A tyrosine sits in a loop of the molybdopterin synthase catalytic subunit, just ahead of a helix bearing a methionine and an arginine. Its ring offers a broad face for nonpolar contact, and its backbone can form hydrogen bonds. This protein, from Pseudomonadota, is our target, and the sequence shown may be just one domain of it.

Target: MSATVRVRVQEGDFDVASLQRSLLQGDAAEGAIATFTGYVRNSNNDRPVLALELEHYPGMTERSITSIARDACARWPLLAVGVVHRVGKLKPANQIVWVGVSAKHREAAFAACEFIMDYLKTRAPFWKKETGPDGSHWVDARQSDNERAGRW

Starting minibinder, 91 residues: GKKYKFILKLPKDKKLAAKVWKIVDKLLDSKSKKEREKLIKELKEKFPDFKFEIYDELPEEFKKESKGLSQLIMPSKDPKTIILVEEIEED

This is the structural model for those sequences.
């Protein structure tokens, strides 16, 4: 059976409770759900962060994220995968990304959720601009994020 | 069954990439080598001033980038350069 994959890329906020419910199909096949919610922090590399702006190519971003989610479905026996990623201008404490995975068993749910997040941080086509007290600058991917993705 | 792997890099200029995207979108949905060849030909005809780097097997320089992924879509660092890496597995 093919897993259900739903991906949204949007400027607006999202409701995690509704997203978690969407991972259940009504037949009680799911034994586990694993989720991750990412937030904009008030600092990065010990610099204060006042704003974060994400740019992307509409359509292409969704397709890239869907491909990552489908690759997770090929590696683990998943039932549903959901990803919501925000774009545009964000501030500290804002939600930025949600990943949710349902599966029969917890091992697949945890592994797939982590796999999807690792690749979202390093391979999804976003440009990130941080604004601090001293101005704005574009952010490169962190080496630690690349090392985590490479372990797969 | 057949398994396809793509690494696709698009122009960094967002306005230019948007003009190319219509054909690239169809290319990503293609199910046969013949269909992909037709779409690549269309791309070359519509954007003749672009440099195309097209590979039919995964070069070593991309193996780490593509590990665990069936597609990788990202901006090219070179303007008007499109990089497509295609790898096909057959049963």
């Amino acid at each position: 059976m093919s897993a259900t994959v739903r991906v949204r890329v949007q400027e607006g906020d999202f409701d995690v409770a509704s997203l978690q419910r969407s991972l259940l199909q009504g037949d009680a096949a799911e034994g586990a759900i694993a989720t991750f919610t990412g937030y904009v922090r008030n600092s990065n590399n010990d610099r204060p962060v006042l704003a974060l702006e994400l740019e992307h190519y509409p359509g292409m971003t969704e397709r890239s994220i869907t491909s990552i989610a489908r690759d997770a479905c090929a590696r683990w026996p998943l039932l549903a995968v959901g990803v919501v990623h925000r774009v545009g201008k964000l501030k500290p404490a804002n939600q930025i990304v949600w990943v949710g995975v349902s599966a029969k068993h917890r091992e697949a749910a945890f592994a797939a959720c982590e796999f999807i997040m690792d690749y979202l941080k390093t391979r999804a086509p976003f440009w990130k601009k941080e604004t601090g007290p001293d101005g704005s600058h574009w952010v490169d991917a962190r080496q630690s994020d690349n090392e985590r993705a490479g372990r797969w | 069954g057949k398994k396809y792997k793509f690494i696709l890099k698009l122009p960094k200029d967002k306005k230019l990439a948007a003009k190319v995207w219509k054909i690239v979108d169809k290319l990503l949905d293609s199910k046969s080598k013949k269909e992909r060849e037709k779409l690549i030909k269309e791309l070359k005809e519509k954007f003749p001033d672009f440099k195309f780097e097209i590979y039919d097997e995964l070069p070593e320089e991309f193996k780490k980038e593509s590990k665990g992924l069936s597609q990788l879509i990202m901006p090219s660092k070179d303007p008007k350069t499109i990089i497509l890496v295609e790898e096909i597995e057959e049963d």

All structures and outcomes here are computed predictions, with no assay behind them. Each design makes one or two replacements in the reference, the best binder so far, and is compared with it. Replacements always refer to the binder. The first reference is the starting sequence, which the model cannot place on the target with confidence.

D29Q/I73F leaves predicted binding about the same. It removes a negative charge from the binder's first helix and puts an aromatic ring on its third strand. The pose is uncertain both before and after, so there are no dependable contacts to interpret, and neither replacement is kept.

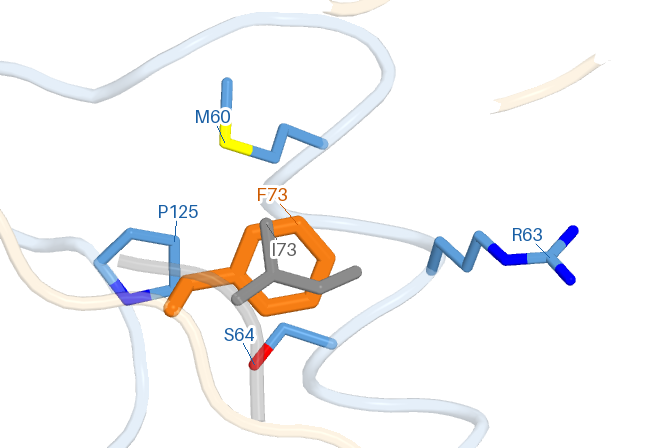
I73F near target Met60, Arg63, Ser64 and Pro125, with the old side chain in gray, the new one in orange and target residues in blue. Each close-up shows one of several predicted models, with close polar atoms joined by dashes; only those that persist from model to model count as bonds in the text.

P11I is also level with the reference by the score. Isoleucine frees a loop backbone from proline's ring and adds nonpolar bulk, but the binder still has no settled position. The proline stays.

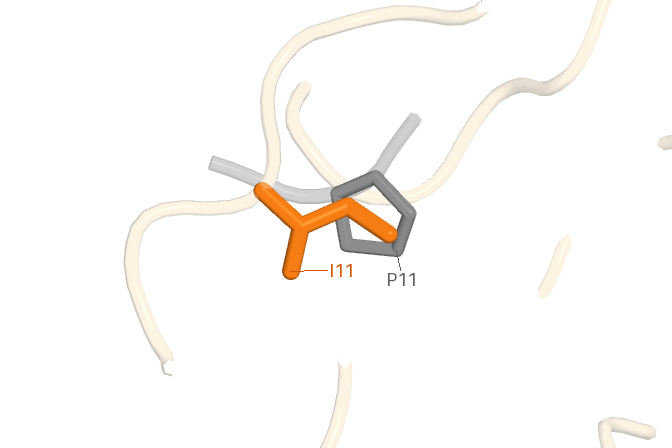
P11I, with the old binder laid onto the new pose and no target residue close enough to draw.

L10E/E65R is predicted to impair binding and is discarded. It puts a charge in place of a leucine on the first strand and reverses a charge in the third helix. Losing a nonpolar side chain could be costly, but with no reliable pose neither replacement can be singled out.

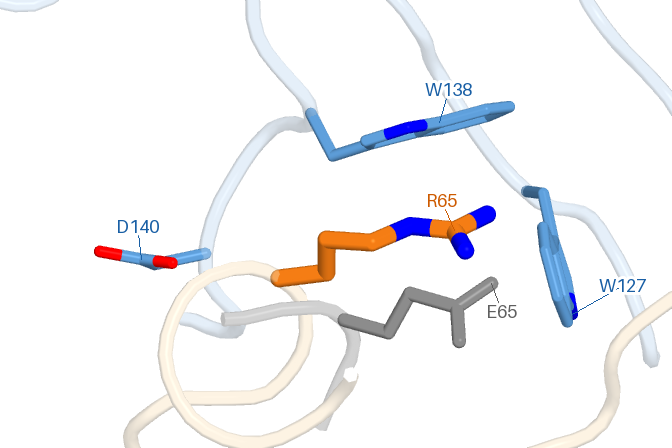
E65R near target Trp127, Trp138 and Asp140, with the old binder laid onto the new pose.

With A17L, predicted binding hardly moves. The model does now place the binder, with the larger side chain in its first helix resting against the target's Met60 and Trp127. Leucine suits such nonpolar neighbors, yet the contact brings no clear advantage and the reference stands.

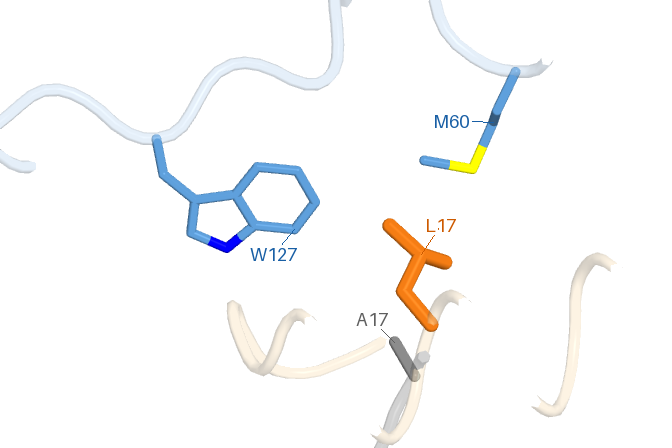
A17L beside target Met60 and Trp127, with the old binder laid onto the new pose.

D25Q/L69F is inferior by the score. A first-helix aspartate becomes a neutral amide, and a loop leucine becomes a larger, stiffer ring. Neither version has a trustworthy pose, which leaves the decline unexplained. Both replacements are dropped.

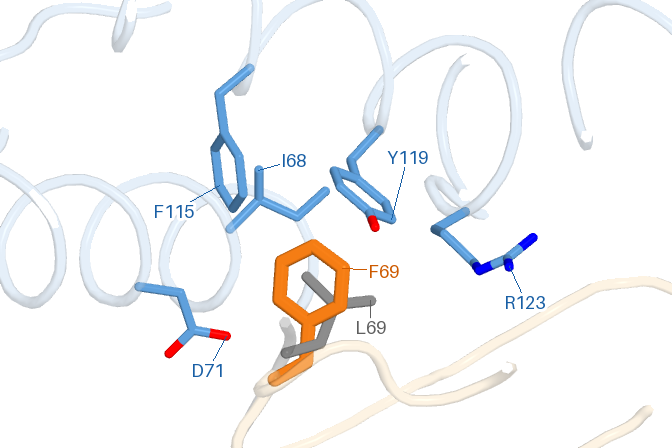
L69F near target Ile68, Asp71, Phe115, Tyr119 and Arg123.

K12E/D13R makes no real difference to predicted binding. The two neighboring loop positions trade charge signs, and a pose emerges in which the binder's Glu12 forms a backbone hydrogen bond to target Trp127. The new Arg13 finds no lasting partner, and the pair is not adopted.

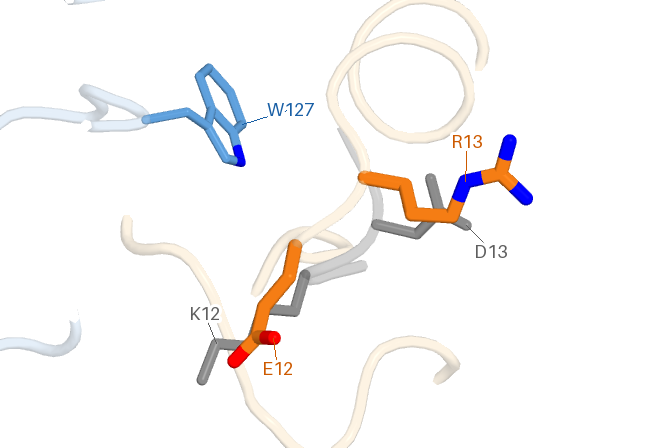
K12E/D13R near target Trp127, with the old binder laid onto the new pose.

D25M ties with the reference by the score. The methionine only grazes the target's Arg63, which seems too little contact to matter, so the binder keeps its aspartate.

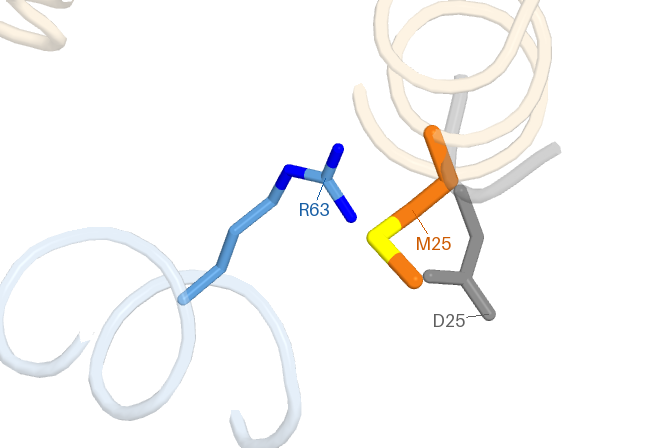
D25M beside target Arg63.

For D25N/L72F, the prediction is again essentially unchanged. Asparagine keeps roughly the shape of aspartate without its charge, while phenylalanine enlarges a side chain on the third strand. The binder's placement remains doubtful, and neither replacement goes forward.

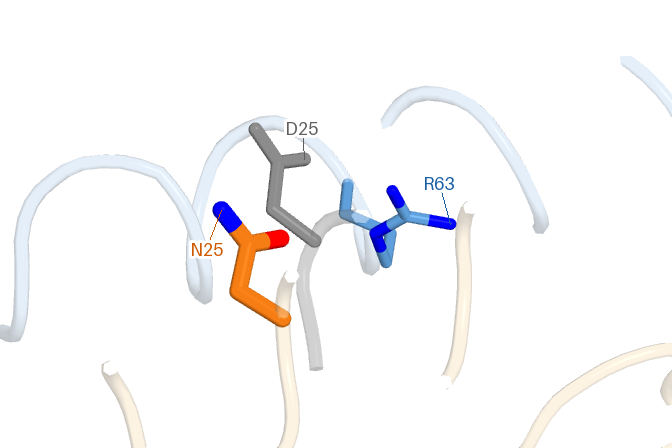
D25N beside target Arg63.

W21H/Q71S is predicted to impair binding. Both side chains shrink, one in the first helix and one on the third strand. Less surface to bury is a plausible reason, though there is no firm pose to check it against. The reference is retained.

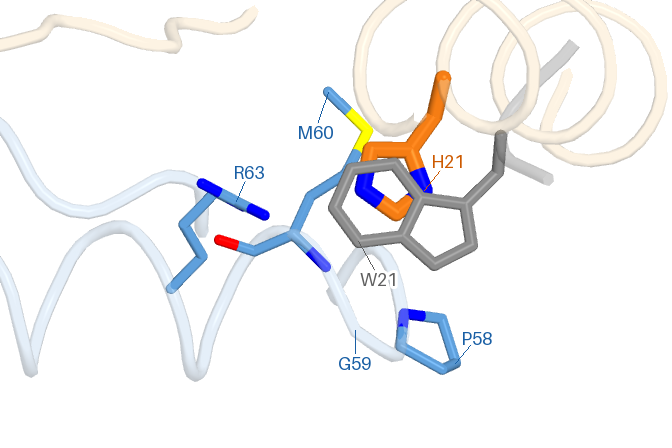
W21H near target Pro58, Gly59, Met60 and Arg63.

K14E/L28V comes out inferior by the score and is set aside. Both replacements fall in the first helix, where one reverses a charge and the other introduces a β-branched residue that helices tend to disfavor. With the pose unresolved, either could be responsible.

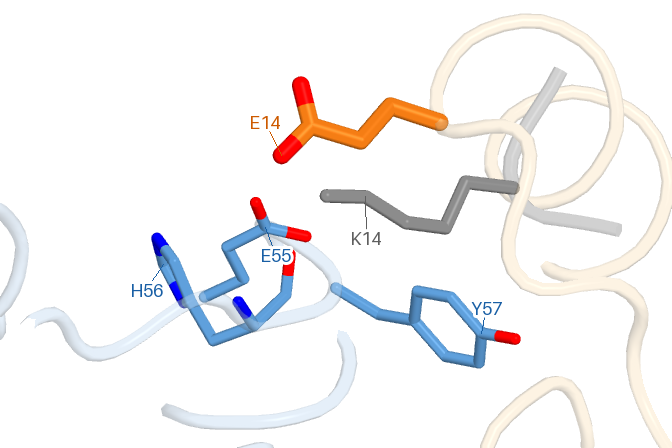
K14E near target Glu55, His56 and Tyr57.

M74Q is predicted to improve binding. The binder now takes a defined position, and Gln74, on its third strand, forms a hydrogen bond to the backbone of target Thr122. Glutamine has about the reach of methionine but ends in an amide, which can pair with exposed backbone groups. That bond may help fix the strand in place. This design becomes the reference.

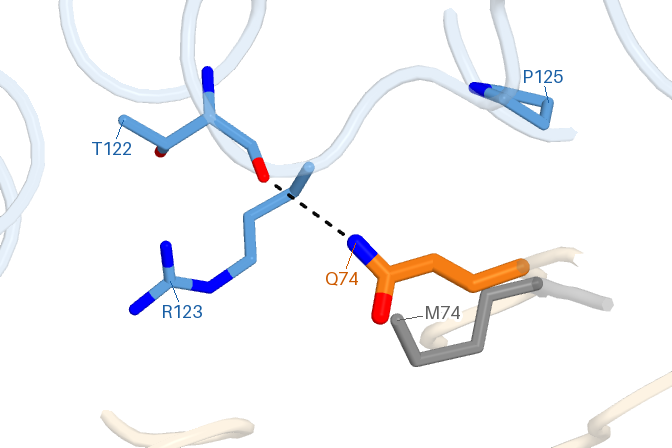
M74Q near target Thr122, Arg123 and Pro125.

L10F/L58I is far superior by the score. On the binder's first strand, Leu10 touches only the target's Met60, whereas Phe10 lies against both Met60 and Tyr57. Binder position 58, in a loop, has no persistent target contact with either side chain.

The surroundings shift too. Binder Lys12 gains a backbone hydrogen bond to target Tyr57 and leans on target Trp127. Binder Lys14 moves against that tyrosine, while binder Ala18 and Trp21 lose touch with it. An aromatic ring spanning the tyrosine and methionine is the likelier cause of the gain, although this design alone cannot separate the two replacements. Both enter the reference.

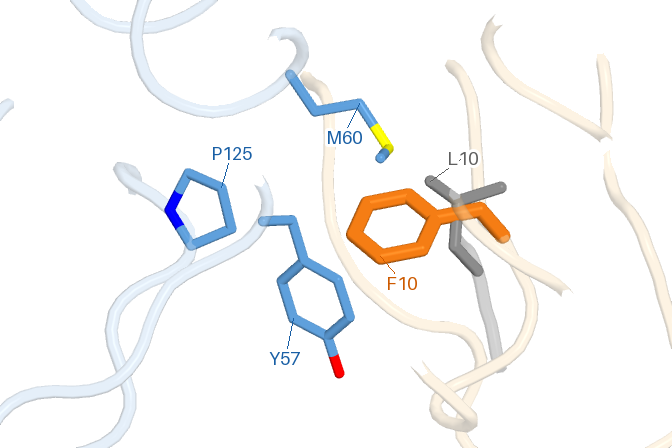
L10F near target Tyr57, Met60 and Pro125.

F10D/P11Q is predicted to impair binding severely. In the reference, binder Phe10 covers target Tyr57 and Met60, and the adjacent loop residue Pro11 just brushes the tyrosine. After the change, the model can no longer place the binder reliably. A small charged group is probably a poor match for this nonpolar patch, as the earlier glutamate may have been, but losing the proline could contribute. The design is rejected.

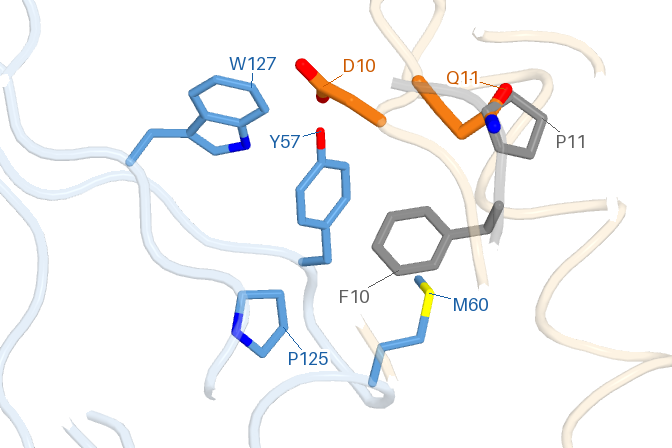
F10D/P11Q near target Tyr57, Met60, Pro125 and Trp127, with the variant laid onto the earlier design's pose.

G68Y/S70H is far inferior by the score and is also rejected. In the reference, the binder's Gly68 lies in light contact with target Asp71, Arg75, Phe115 and Tyr119. Along the same loop, binder Ser70 hydrogen-bonds to target Ser67 and Asp71, with a backbone bond to the aspartate as well. With two rings in their place, the pose becomes uncertain. The loop may sit too close to the target to take such bulk, or may depend on glycine's flexibility and serine's hydroxyl.

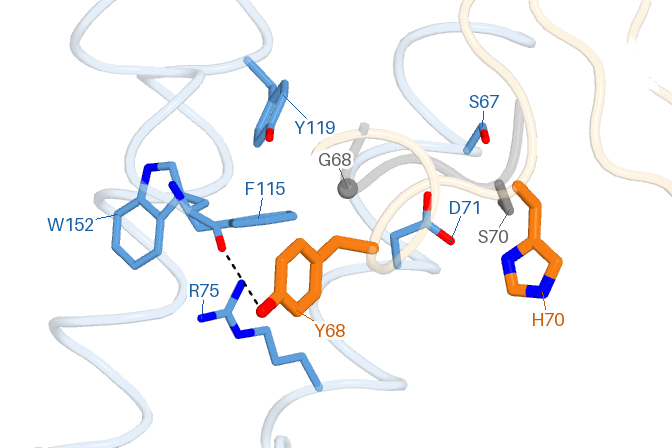
G68Y/S70H near target Ser67, Asp71, Arg75, Phe115, Tyr119 and Trp152.

Q71H/I73V brings a large predicted loss of binding. On the third strand, binder Gln71 rests against target Ser67, and the histidine makes a hydrogen bond to it instead. Binder Ile73 reaches target Met60 and Arg63, but the shorter valine keeps only Met60. Elsewhere, binder Lys67 picks up target Trp152, while binder Lys12 loses its backbone bond to target Tyr57.

The new contacts evidently do not make up for what is lost, perhaps because the binder sits differently along the target helix. The blame cannot be divided between the replacements, and neither is kept.

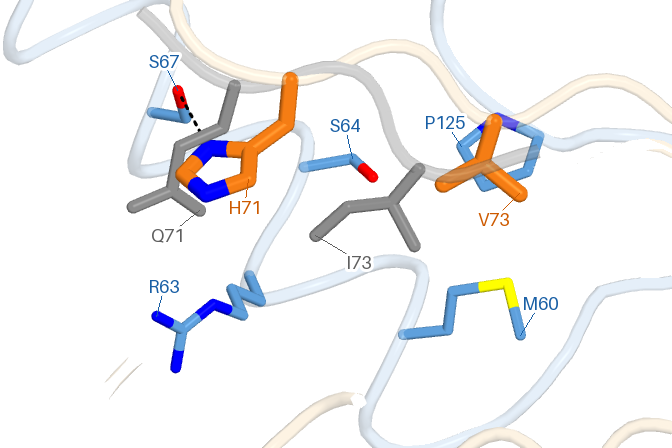
Q71H/I73V near target Met60, Arg63, Ser64, Ser67 and Pro125.

F10L is predicted to impair binding by a wide margin. Leucine holds on to target Met60 but no longer reaches Tyr57. That tyrosine also loses the backbone bond from binder Lys12 and its contact with binder Ala17, though binder Ala18 returns to it.

Because the binder's Ile58 is still present, this reversal isolates the phenylalanine as the main source of the earlier gain. Being nonpolar is apparently not enough here. The broad ring seems to engage the tyrosine and help seat the neighboring loop, and Phe10 stays.

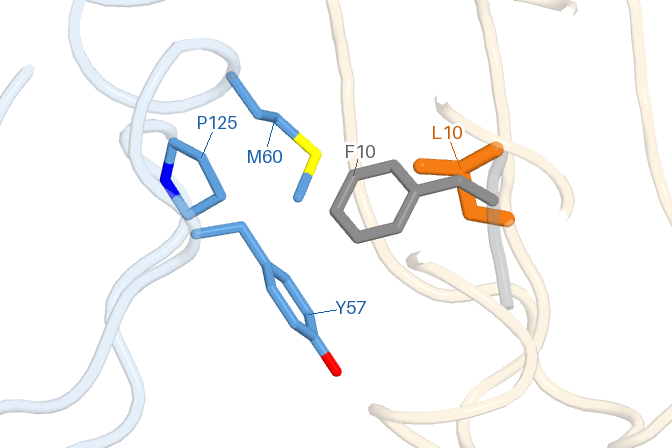
F10L near target Tyr57, Met60 and Pro125.

Y4K/D25S is superior by the score and becomes the reference. Position 4, on the binder's first strand, makes no sustained target contact as tyrosine or lysine. Binder Asp25 has a salt bridge with target Arg63, which the serine gives up without finding a new partner.

These contacts do not explain the improvement, and neither replacement is tested alone. The bridge may be dispensable because binder Asp29 pairs with the same arginine in the resulting model.

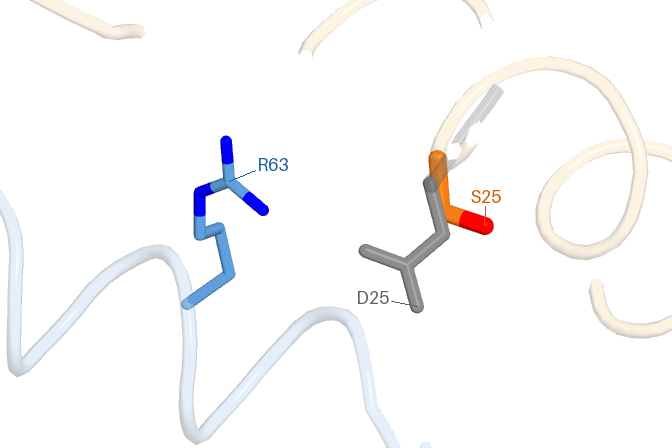
D25S beside target Arg63.

The best design overall carries Y4K/L10F/D25S/L58I/M74Q. It is far superior to the starting binder by the score, and its interface is predicted with confidence.

Final sequence: GKKKKFILKFPKDKKLAAKVWKIVSKLLDSKSKKEREKLIKELKEKFPDFKFEIYDEIPEEFKKESKGLSQLIQPSKDPKTIILVEEIEED

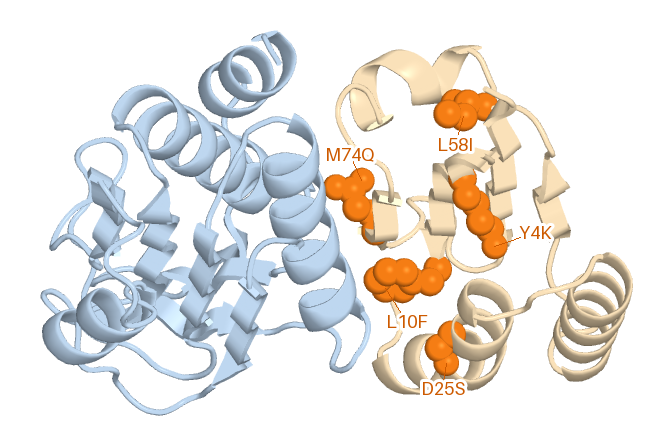
The whole final complex, with the target in pale blue, the binder in pale orange and side chains that differ from the start as orange spheres.

What the predictions favor most clearly is an aromatic ring at binder position 10, spanning target Tyr57 and Met60. Binder Ala17, Trp21 and Ile73 add nonpolar cover around that methionine. At the edge of the patch, binder Lys12 bonds to the tyrosine through the backbone, and binder Lys14 forms a salt bridge with target Glu55.

The other individually supported choice is glutamine at binder position 74, whose amide meets the backbone of target Thr122 and Arg123 in the final model. Around it, binder Leu69 and Leu72 lie against target Arg123, and binder Pro75 against target Trp127. Along the target helix, the predictions favor keeping the binder's small Gly68 and Ser70, the serine bonding to target Ser67 and Asp71. Target Arg63 takes polar partners, binder Asp29 and Gln71, along with nonpolar contact from binder Trp21, Leu28 and Ile73. Support for these positions comes only from paired replacements and modelled contacts.

The predictions argue against leucine at binder position 10, and probably against an acidic side chain there. They also disfavor bulky rings at 68 and 70 together, and histidine at 71 combined with valine at 73. An added hydrogen bond or salt bridge is not enough by itself: the favored binder keeps its ring against the tyrosine and methionine, its loop compact and its glutamine within reach of the target's backbone.